The target is an HTH marR-type domain-containing protein.

Target sequence: MSDSIKETPNRSVCELSLDEQLCFPLYAAANATIRAYRPLLEPLGLTYPQYLVMLVLWERDGLKVTEIGRRLHLDTGTLTPLVKRLEAAGLVQRSRLVEDERCVAVTLTQDGRALQEAARGIPGTMKQTLPLDADTVAALKAGLSRLIEVSETLNGRD

Starting binder: MSDREFLELLRDIAIMVVYHLVRMQYREDPDSLGFFFMSARGVVGAEEAERLLREARADLERAEEIMEALYQRTRGRVEERLRRARAQ

Predicted complex (target, then binder):
Amino acid sequence: MSDSIKETPNRSVCELSLDEQLCFPLYAAANATIRAYRPLLEPLGLTYPQYLVMLVLWERDGLKVTEIGRRLHLDTGTLTPLVKRLEAAGLVQRSRLVEDERCVAVTLTQDGRALQEAARGIPGTMKQTLPLDADTVAALKAGLSRLIEVSETLNGRD
Amino acid sequence: MSDREFLELLRDIAIMVVYHLVRMQYREDPDSLGFFFMSARGVVGAEEAERLLREARADLERAEEIMEALYQRTRGRVEERLRRARAQ
Repeated sequence: MSDSIKETPNRSVCELSLDEQLCFPLYAAANATIRAYRPLLEPLGLTYPQYLVMLVLWERDGLKVTEIGRRLHLDTGTLTPLVKRLEAAGLVQRSRLVEDERCVAVTLTQDGRALQEAARGIPGTMKQTLPLDADTVAALKAGLSRLIEVSETLNGRD
Repeated sequence: MSDREFLELLRDIAIMVVYHLVRMQYREDPDSLGFFFMSARGVVGAEEAERLLREARADLERAEEIMEALYQRTRGRVEERLRRARAQ
């Protein structure tokens, strides 16, 4: 074996590809992030996906389910159960638009709006947990956005 | 920057994220050490990553030190790539 950072992969079928080397670290980072949010979100009664929906609505209330999905890169089939659980918890309300009954709008209840204050410290706590410099964070965000765009293009080529 | 260099940059940054989260969790959940060392296979190779994982599991008091050494190498690679990208 050469030194620790240089390996010449004269590959057999048993060795991992570069894509597989990238895929696991991304998976691990996502899972670790969600796990780190859990103790912060449990007192609010939210799972991480529900928290993302609330973040979108706290920024701009009264969005269509499709608009929330576009912002979160989730389809309606994934979002509908999340929104129904939030409605059952009394945090949001679904209504059909008067001008277009095919469209479902999601609005915050008084409890849903009030929950934002309890969540206000969460971003700061996570920033302390992940002390990455600004250039590194910017590179990560840009790279992840590009991967999301490529993935959505491939899925849409059906 | 080439497509390969870009993918390696993203991998290395993801490893940095895993480090920061695992070092906060591993004493309560030693299985989380696997997330970090197996994430770092592209930096040190699979055999070395497995060896370091076994070493960290065998001595939790040294586990963060072992992780940090690999983290600093990974961070150095990220910083150098970002420096070159800015110089373009």

All structures and binding outcomes here are computed predictions, not measurements.

Step 1 applies p.His20Phe + p.Phe35Gln + p.Glu79Arg to the binder. The result is superior by the score and becomes the incumbent, the design that subsequent substitutions build on and are compared with. Phe20 keeps histidine's contact with target Pro131 and adds Leu132. Gln35 trades packing against target Ala28 and Arg35 for a hydrogen bond to that arginine. In helix 4, Glu79 sits near the like charge of target Asp133, whereas Arg79 forms a salt bridge with it. Each change is chemically sensible, but their contributions cannot be separated.

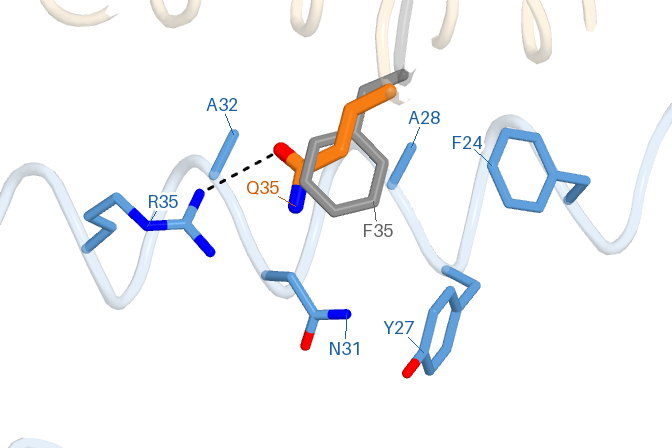
p.Phe35Gln beside target Ala28 and Arg35, with the old side chain gray, the new one orange and target residues blue. These views use one predicted model apiece and draw its polar contacts as dashes; the text follows the consensus of the predictions, so the two can differ.

Step 2 tries p.Arg4Gln + p.Arg11Gln + p.Glu50Asn, and predicted binding is weaker, so the incumbent stays. Binder position 4 only grazes the target to begin with, and position 50 makes no lasting contact either way. In helix 1, Arg11 lies against target Gln21, Leu22 and Pro25. Gln11 gains a hydrogen bond to the Leu22 backbone but loses Gln21, suggesting that arginine's longer reach may matter more than the new bond.

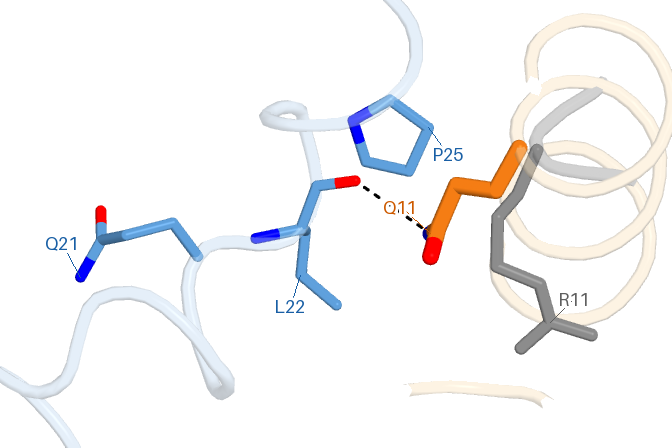
p.Arg11Gln with target Gln21, Leu22 and Pro25.

In step 3, p.Leu7Glu + p.Gln25Arg is far inferior by the score. Binder Leu7 rests on target Leu18 and Leu22, a greasy surface poorly suited to a carboxylate, and Glu7 hardly reaches Leu22. Binder Gln25 hydrogen-bonds to target Arg35 and the Ala32 backbone. Arg25 loses these bonds and puts positive charge beside positive charge. Either substitution could account for the drop.

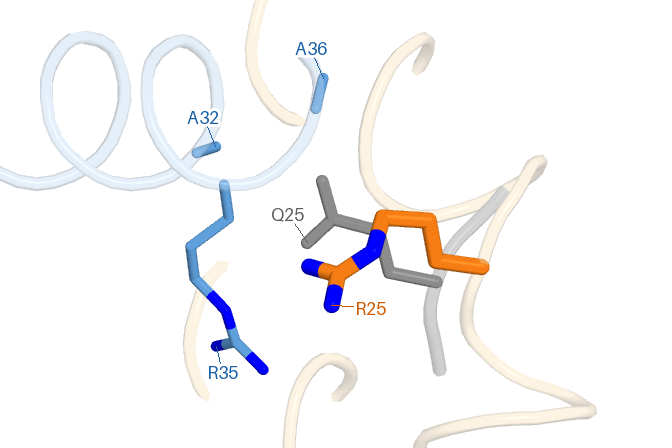
p.Gln25Arg with target Ala32, Arg35 and Ala36.

Step 4, p.Met38Leu + p.Val78Pro, gives much weaker predicted binding. The variant cannot be placed reliably on the target, so only the old contacts offer clues. Binder Met38, in helix 2, leans on target Phe24, and a branched leucine may fit that ring less well. Val78 is marginal to the interface, but proline lacks the backbone NH that a helix needs and could distort helix 4.

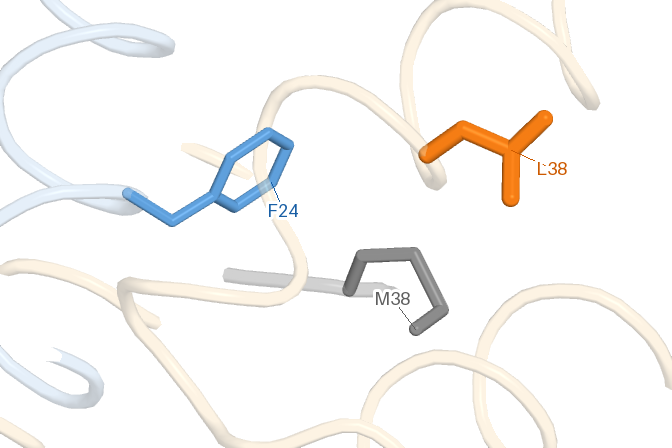
p.Met38Leu near target Phe24, with the variant laid onto the incumbent's pose.

With p.Phe20Met + p.Leu21Thr + p.Ser39Tyr, step 5 is far inferior by the score. Again the binding mode is uncertain. In the incumbent, Phe20 covers target Pro131 and Leu132, Leu21 nestles against target Ala32, Thr33 and Leu130, and Ser39 sits by target Phe24 and Pro25. Threonine may underfill the leucine's site and tyrosine may crowd the serine's. Methionine stays hydrophobic, and this combination says little about it alone.

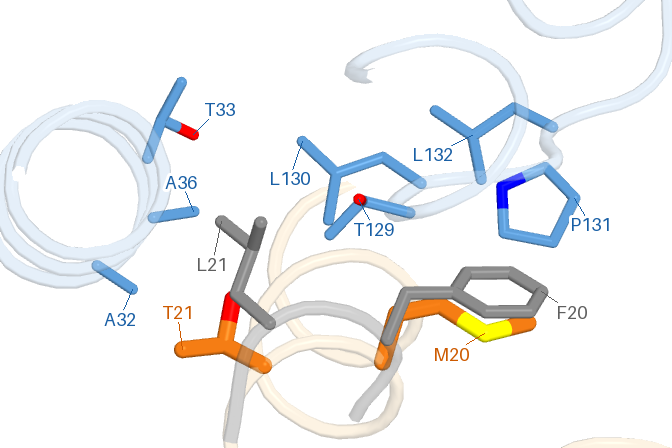
p.Leu21Thr and p.Phe20Met with target Ala32, Thr33, Leu130, Pro131 and Leu132.

Step 6 introduces p.Asp3Phe + p.Leu10Tyr + p.Arg86Leu. Predicted binding is far weaker, and no dependable complex emerges. The substitutions remove the charges that pair binder Asp3 with target Arg146 and binder Arg86 with target Asp135. They also put a large, hydroxyl-bearing ring where Leu10 fits among target Leu22, Gly143, Leu144 and Leu147, a nonpolar site unlikely to welcome it.

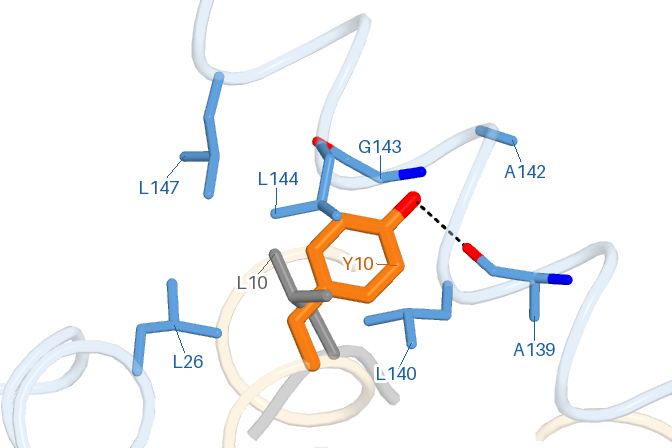
p.Leu10Tyr with target Leu26, Gly143, Leu144 and Leu147.

Step 7 brings p.Ile13Asp + p.Gln35Ile + p.Arg86Tyr, which is much inferior by the score. Its placement is too uncertain to read new contacts. Binder Ile13 normally lies on target Thr136, Ala139 and Leu140, where burying an aspartate would probably be costly. Ile35 cannot keep glutamine's hydrogen bond to target Arg35, nor can Tyr86 form a salt bridge with target Asp135.

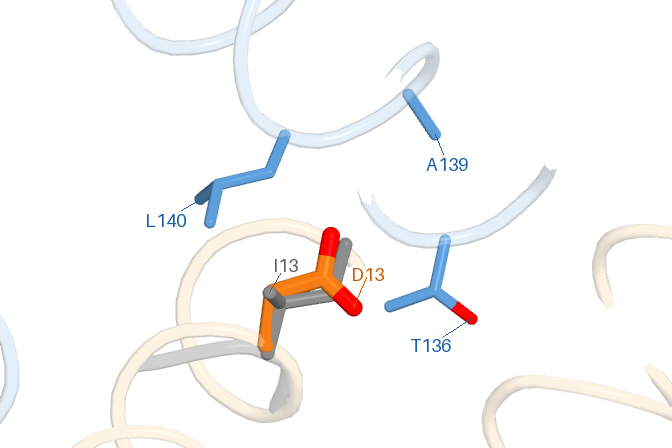
p.Ile13Asp with target Thr136, Ala139 and Leu140.

For step 8, p.Leu21Phe + p.Ser39Val + p.Leu82Trp, predicted binding is weaker. Phe21 keeps the leucine's partners and adds target Ala36, Met126 and Thr129. Trp82 spreads from target Asp135 onto Ala138, Ala139 and Ala142, while Val39 keeps serine's neighbors. Elsewhere contacts shift both ways, with binder Ile15 leaving target Pro25 and binder Arg11 leaving target Gln21. The larger side chains may nudge helix 1 out of place, so touching more of the target need not mean fitting it better.

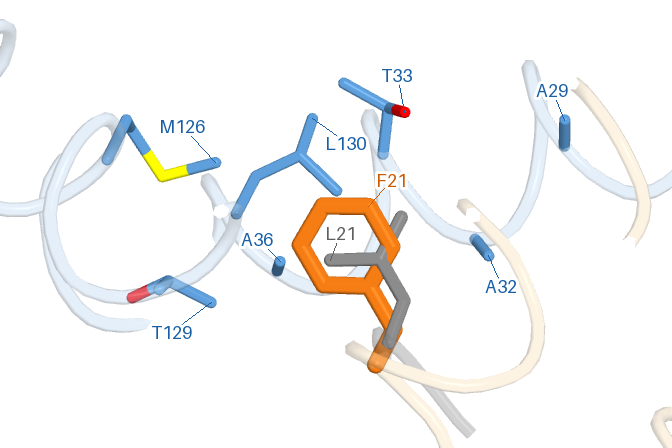
p.Leu21Phe with target Ala32, Thr33, Ala36, Met126, Thr129 and Leu130.

Step 9 tests p.Leu10Gln + p.Val78Ala and comes out far inferior by the score. No trustworthy binding mode is found. Binder Val78 only brushes target Thr136, and alanine suits a helix, so suspicion falls mainly on Gln10. Its amide would have few hydrogen-bond partners among the target leucines, although an effect of Ala78 on the binder's own fold cannot be excluded.

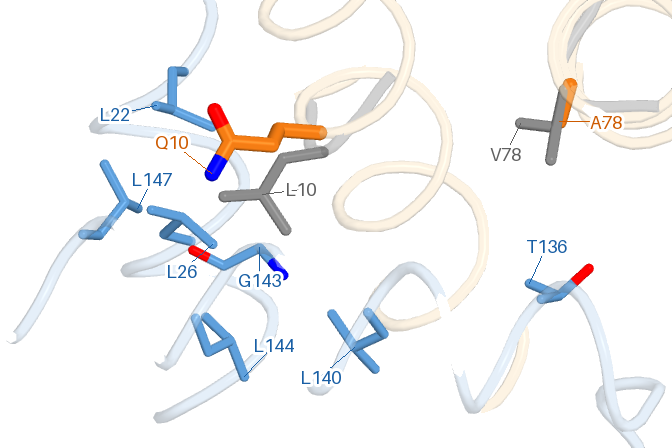
p.Leu10Gln and p.Val78Ala with target Leu22, Thr136, Leu144 and Leu147, the variant laid onto the incumbent's pose.

In step 10, p.Ala14Met + p.Ile15Leu weakens predicted binding. Met14 touches target Pro25 and Leu26, just as alanine does, while Leu15 loses isoleucine's hold on Pro25. Binder Arg11 also comes off target Leu22, and binder Val17 off target Ala29. One reading is that helix 1 lies so close here that methionine props it away.

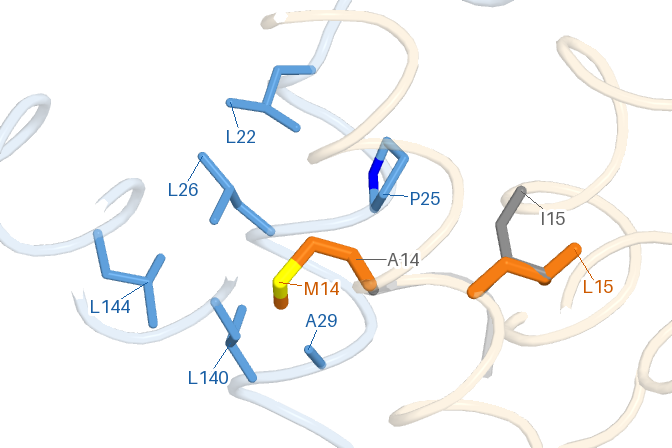
p.Ala14Met and p.Ile15Leu with target Leu22, Pro25, Leu26 and Ala29.

Step 11 combines p.Leu10Phe + p.Arg86Met and is inferior by the score. Phe10 keeps target Gly143 and Leu144 but exchanges Leu22 and Leu147 for Leu26 and Leu140. Met86 still touches target Asp135, without the salt bridge. Unlike the tyrosine and glutamine variants at binder position 10, this one retains a recognizable interface, consistent with a nonpolar site. The loss could reflect the ring's shape, the missing charge or both.

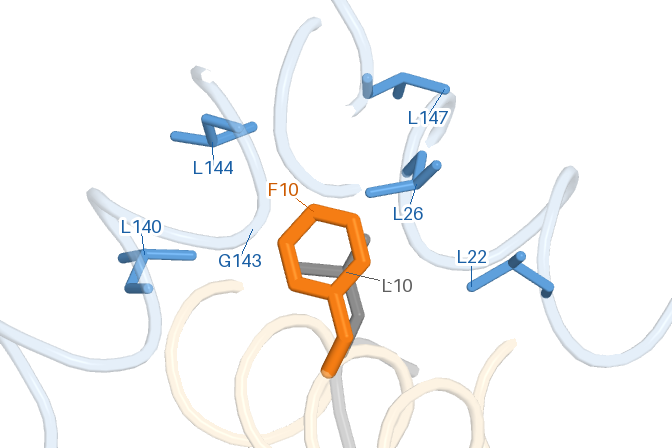
p.Leu10Phe with target Leu22, Leu26, Leu140, Gly143, Leu144 and Leu147.

Step 12 makes p.Leu7Trp + p.Phe20Met. Predicted binding is stronger, and this variant takes over as the incumbent. Where Leu7 touches target Leu18 and Leu22, the broad indole of Trp7 spans Leu22, Arg146 and Leu147. Flexible Met20 keeps target Pro131 and Leu132 and adds Leu130. Nearby, binder Leu10 swaps target Leu147 for Leu26, and binder Met16 loosens from target Leu132. Better hydrophobic coverage at both ends of helix 1 plausibly explains the gain. Met20 also appears in step 5, so the other substitutions there now look the likelier culprits.

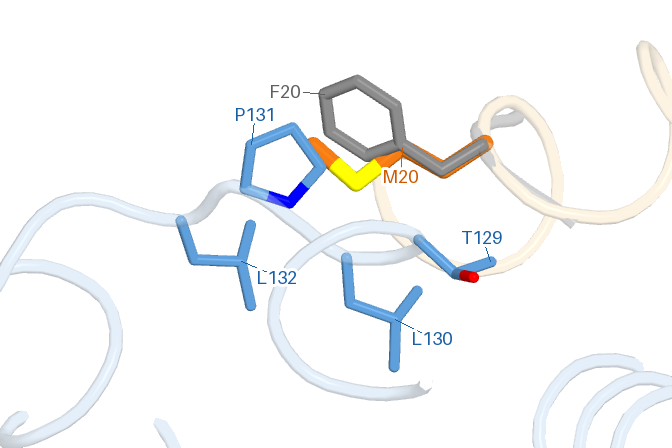
p.Phe20Met with target Thr129, Leu130, Pro131 and Leu132.

Step 13, p.Val18Glu + p.Leu21Val, is inferior by the score. Glu18 stays against target Ala28 and Ala29, whose methyl groups offer nothing to its charge. The shorter Val21 keeps target Ala32 and picks up Ala36 but loses Thr33 and Leu130, and binder Gln25 loses its hydrogen bond to the target Ala32 backbone. Threonine, phenylalanine and valine at position 21 all appear in poorer variants, though never alone, hinting that leucine is a good fit.

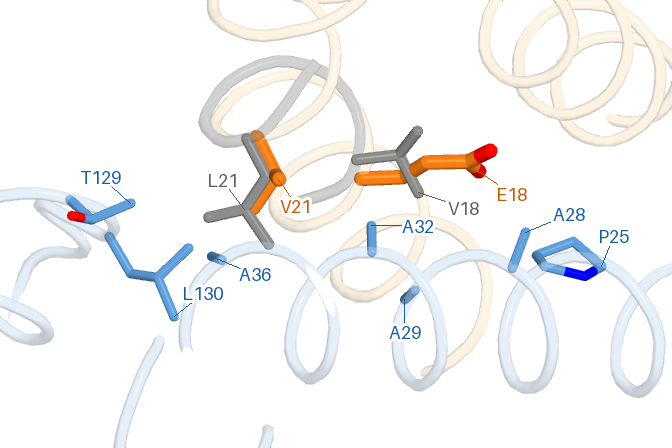
p.Leu21Val and p.Val18Glu with target Ala28, Ala29, Ala32, Ala36 and Leu130.

With p.Met20Ile + p.Met38Gly in step 14, predicted binding is much weaker. Ile20 retains methionine's target partners, but Gly38 has no side chain to reach target Phe24. Farther away, binder Leu10 loses target Leu22 and Leu144. Glycine is the more obvious suspect, since it both removes packing and tends to destabilize helices.

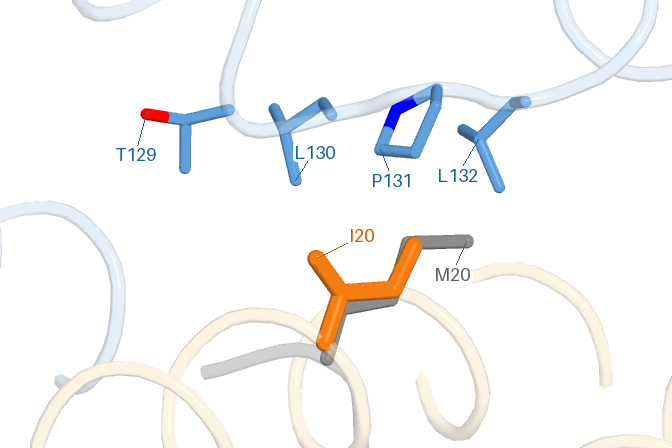
p.Met20Ile with target Leu130, Pro131 and Leu132.

Step 15 tries p.Ile15Phe + p.Met20Phe + p.Arg86Lys, which proves far inferior by the score. Phe20 keeps the same target partners, and Lys86 preserves the salt bridge to target Asp135. Phe15, like Leu15 earlier, fails to keep isoleucine's contact with target Pro25. Contacts also rearrange along helix 1, where Trp7 leaves target Arg146 and Leu10 leaves target Leu22 and Leu144 while gaining Leu147. A shifted helix is plausible, but the contacts do not fully explain so large a drop.

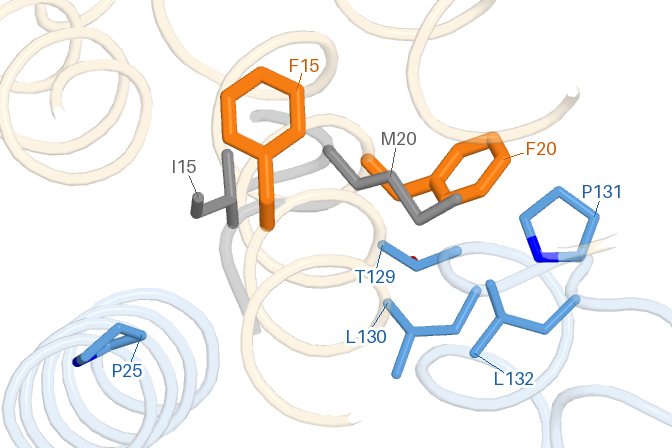
p.Met20Phe and p.Ile15Phe with target Pro25, Leu130, Pro131 and Leu132.

In step 16, p.Asp3Asn + p.Phe6Tyr + p.Asp29Lys leaves predicted binding far weaker. The complex cannot be modelled with confidence. Asn3 removes the charge that pairs with target Arg146. Lys29, in a binder loop, reverses the charge that pairs with target Arg35. Tyr6 adds a hydroxyl to a ring lying against target Ala142, Gly143 and Arg146, where room may be limited.

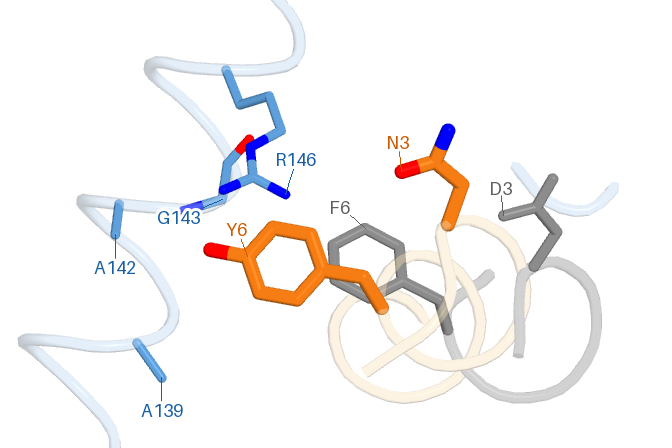
p.Phe6Tyr and p.Asp3Asn with target Ala142, Gly143 and Arg146.

Step 17 introduces p.Gln35Glu + p.Gln72Arg, is superior by the score and becomes the incumbent. Going into this step, binder Gln35 only skims target Phe24 and Ala28. Glu35 is nearly the same shape but charged, and it settles on target Ala28 and forms a salt bridge with target Arg35. Binder position 72 has no persistent target contact before or after, so the new ion pair is the likelier cause, though it is not tested alone.

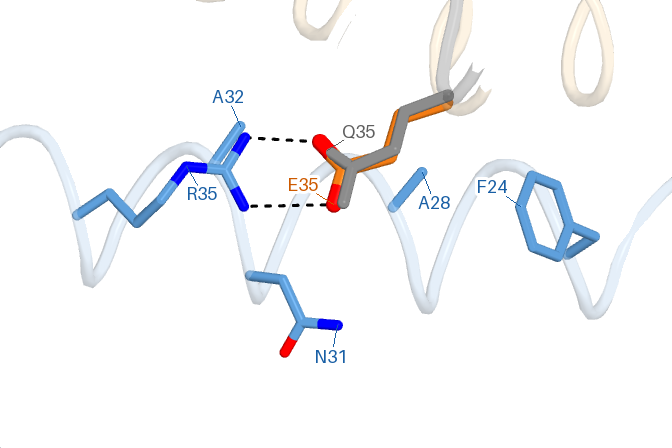
p.Gln35Glu with target Phe24, Ala28 and Arg35.

Step 18 applies p.Ile13Ala + p.Met16Leu + p.Met20Phe, and predicted binding is weaker. Ala13 keeps target Leu140 but no longer reaches Thr136 or Ala139. Leu16 sits more firmly on target Leu132 than methionine does, while Phe20 gives up target Leu130. The lost packing at binder positions 13 and 20 apparently outweighs the gains.

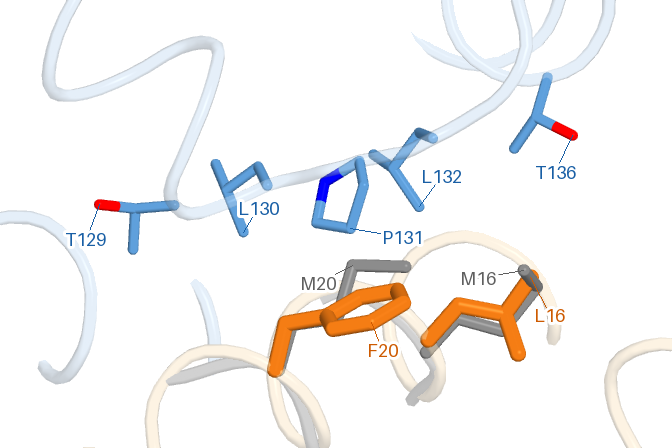
p.Met20Phe and p.Met16Leu with target Leu130, Pro131, Leu132 and Thr136.

The best design overall is the incumbent from step 17. It differs from the start by p.Leu7Trp + p.His20Met + p.Phe35Glu + p.Gln72Arg + p.Glu79Arg, has much stronger predicted binding, and its interface is modelled with confidence.

Final binder: MSDREFWELLRDIAIMVVYMLVRMQYREDPDSLGEFFMSARGVVGAEEAERLLREARADLERAEEIMEALYRRTRGRVRERLRRARAQ

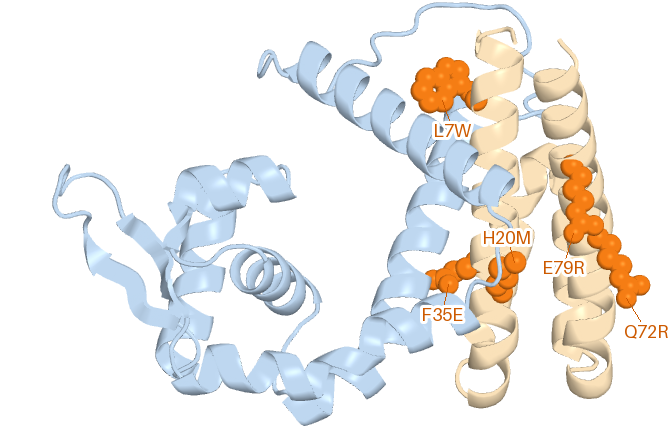
The whole final complex, with the target pale blue, the binder pale orange and side chains that differ from the start as orange spheres.

For this target, the predictions favor a closely fitted hydrophobic face on binder helix 1. Phe6 lies over target Gly143, Trp7 and Leu10 cover the leucine-rich patch around target Leu22, and Ile13 fills the site by target Ala139 and Leu140. Small Ala14 and branched Ile15 meet target Pro25, Val17 and Val18 face target Ala29, and Met20 and Leu21 reach target Leu130 and its surroundings. Helix 2 adds Met38 against target Phe24 and a small Ser39 by target Pro25.

Around that face, the predictions favor complementary polar groups. Binder Asp3 pairs with target Arg146, binder Arg86 with target Asp135, and binder Arg11 hydrogen-bonds to target Gln21. Target Arg35 is met by binder Gln25, Asp29 and Glu35. Binder Arg79 removes a like-charge pairing with target Asp133, although its salt bridge is not seen in the final model.

The changes to avoid are polar or charged side chains in the hydrophobic face, positive charge near target Arg35, lost salt bridges, extra bulk at binder positions 10, 14, 15, 21 and 39, trimming at 13, 21 and 38, and proline or glycine within helices. Because every step changes several residues together, these are inferred preferences, and the effect of any single substitution remains untested.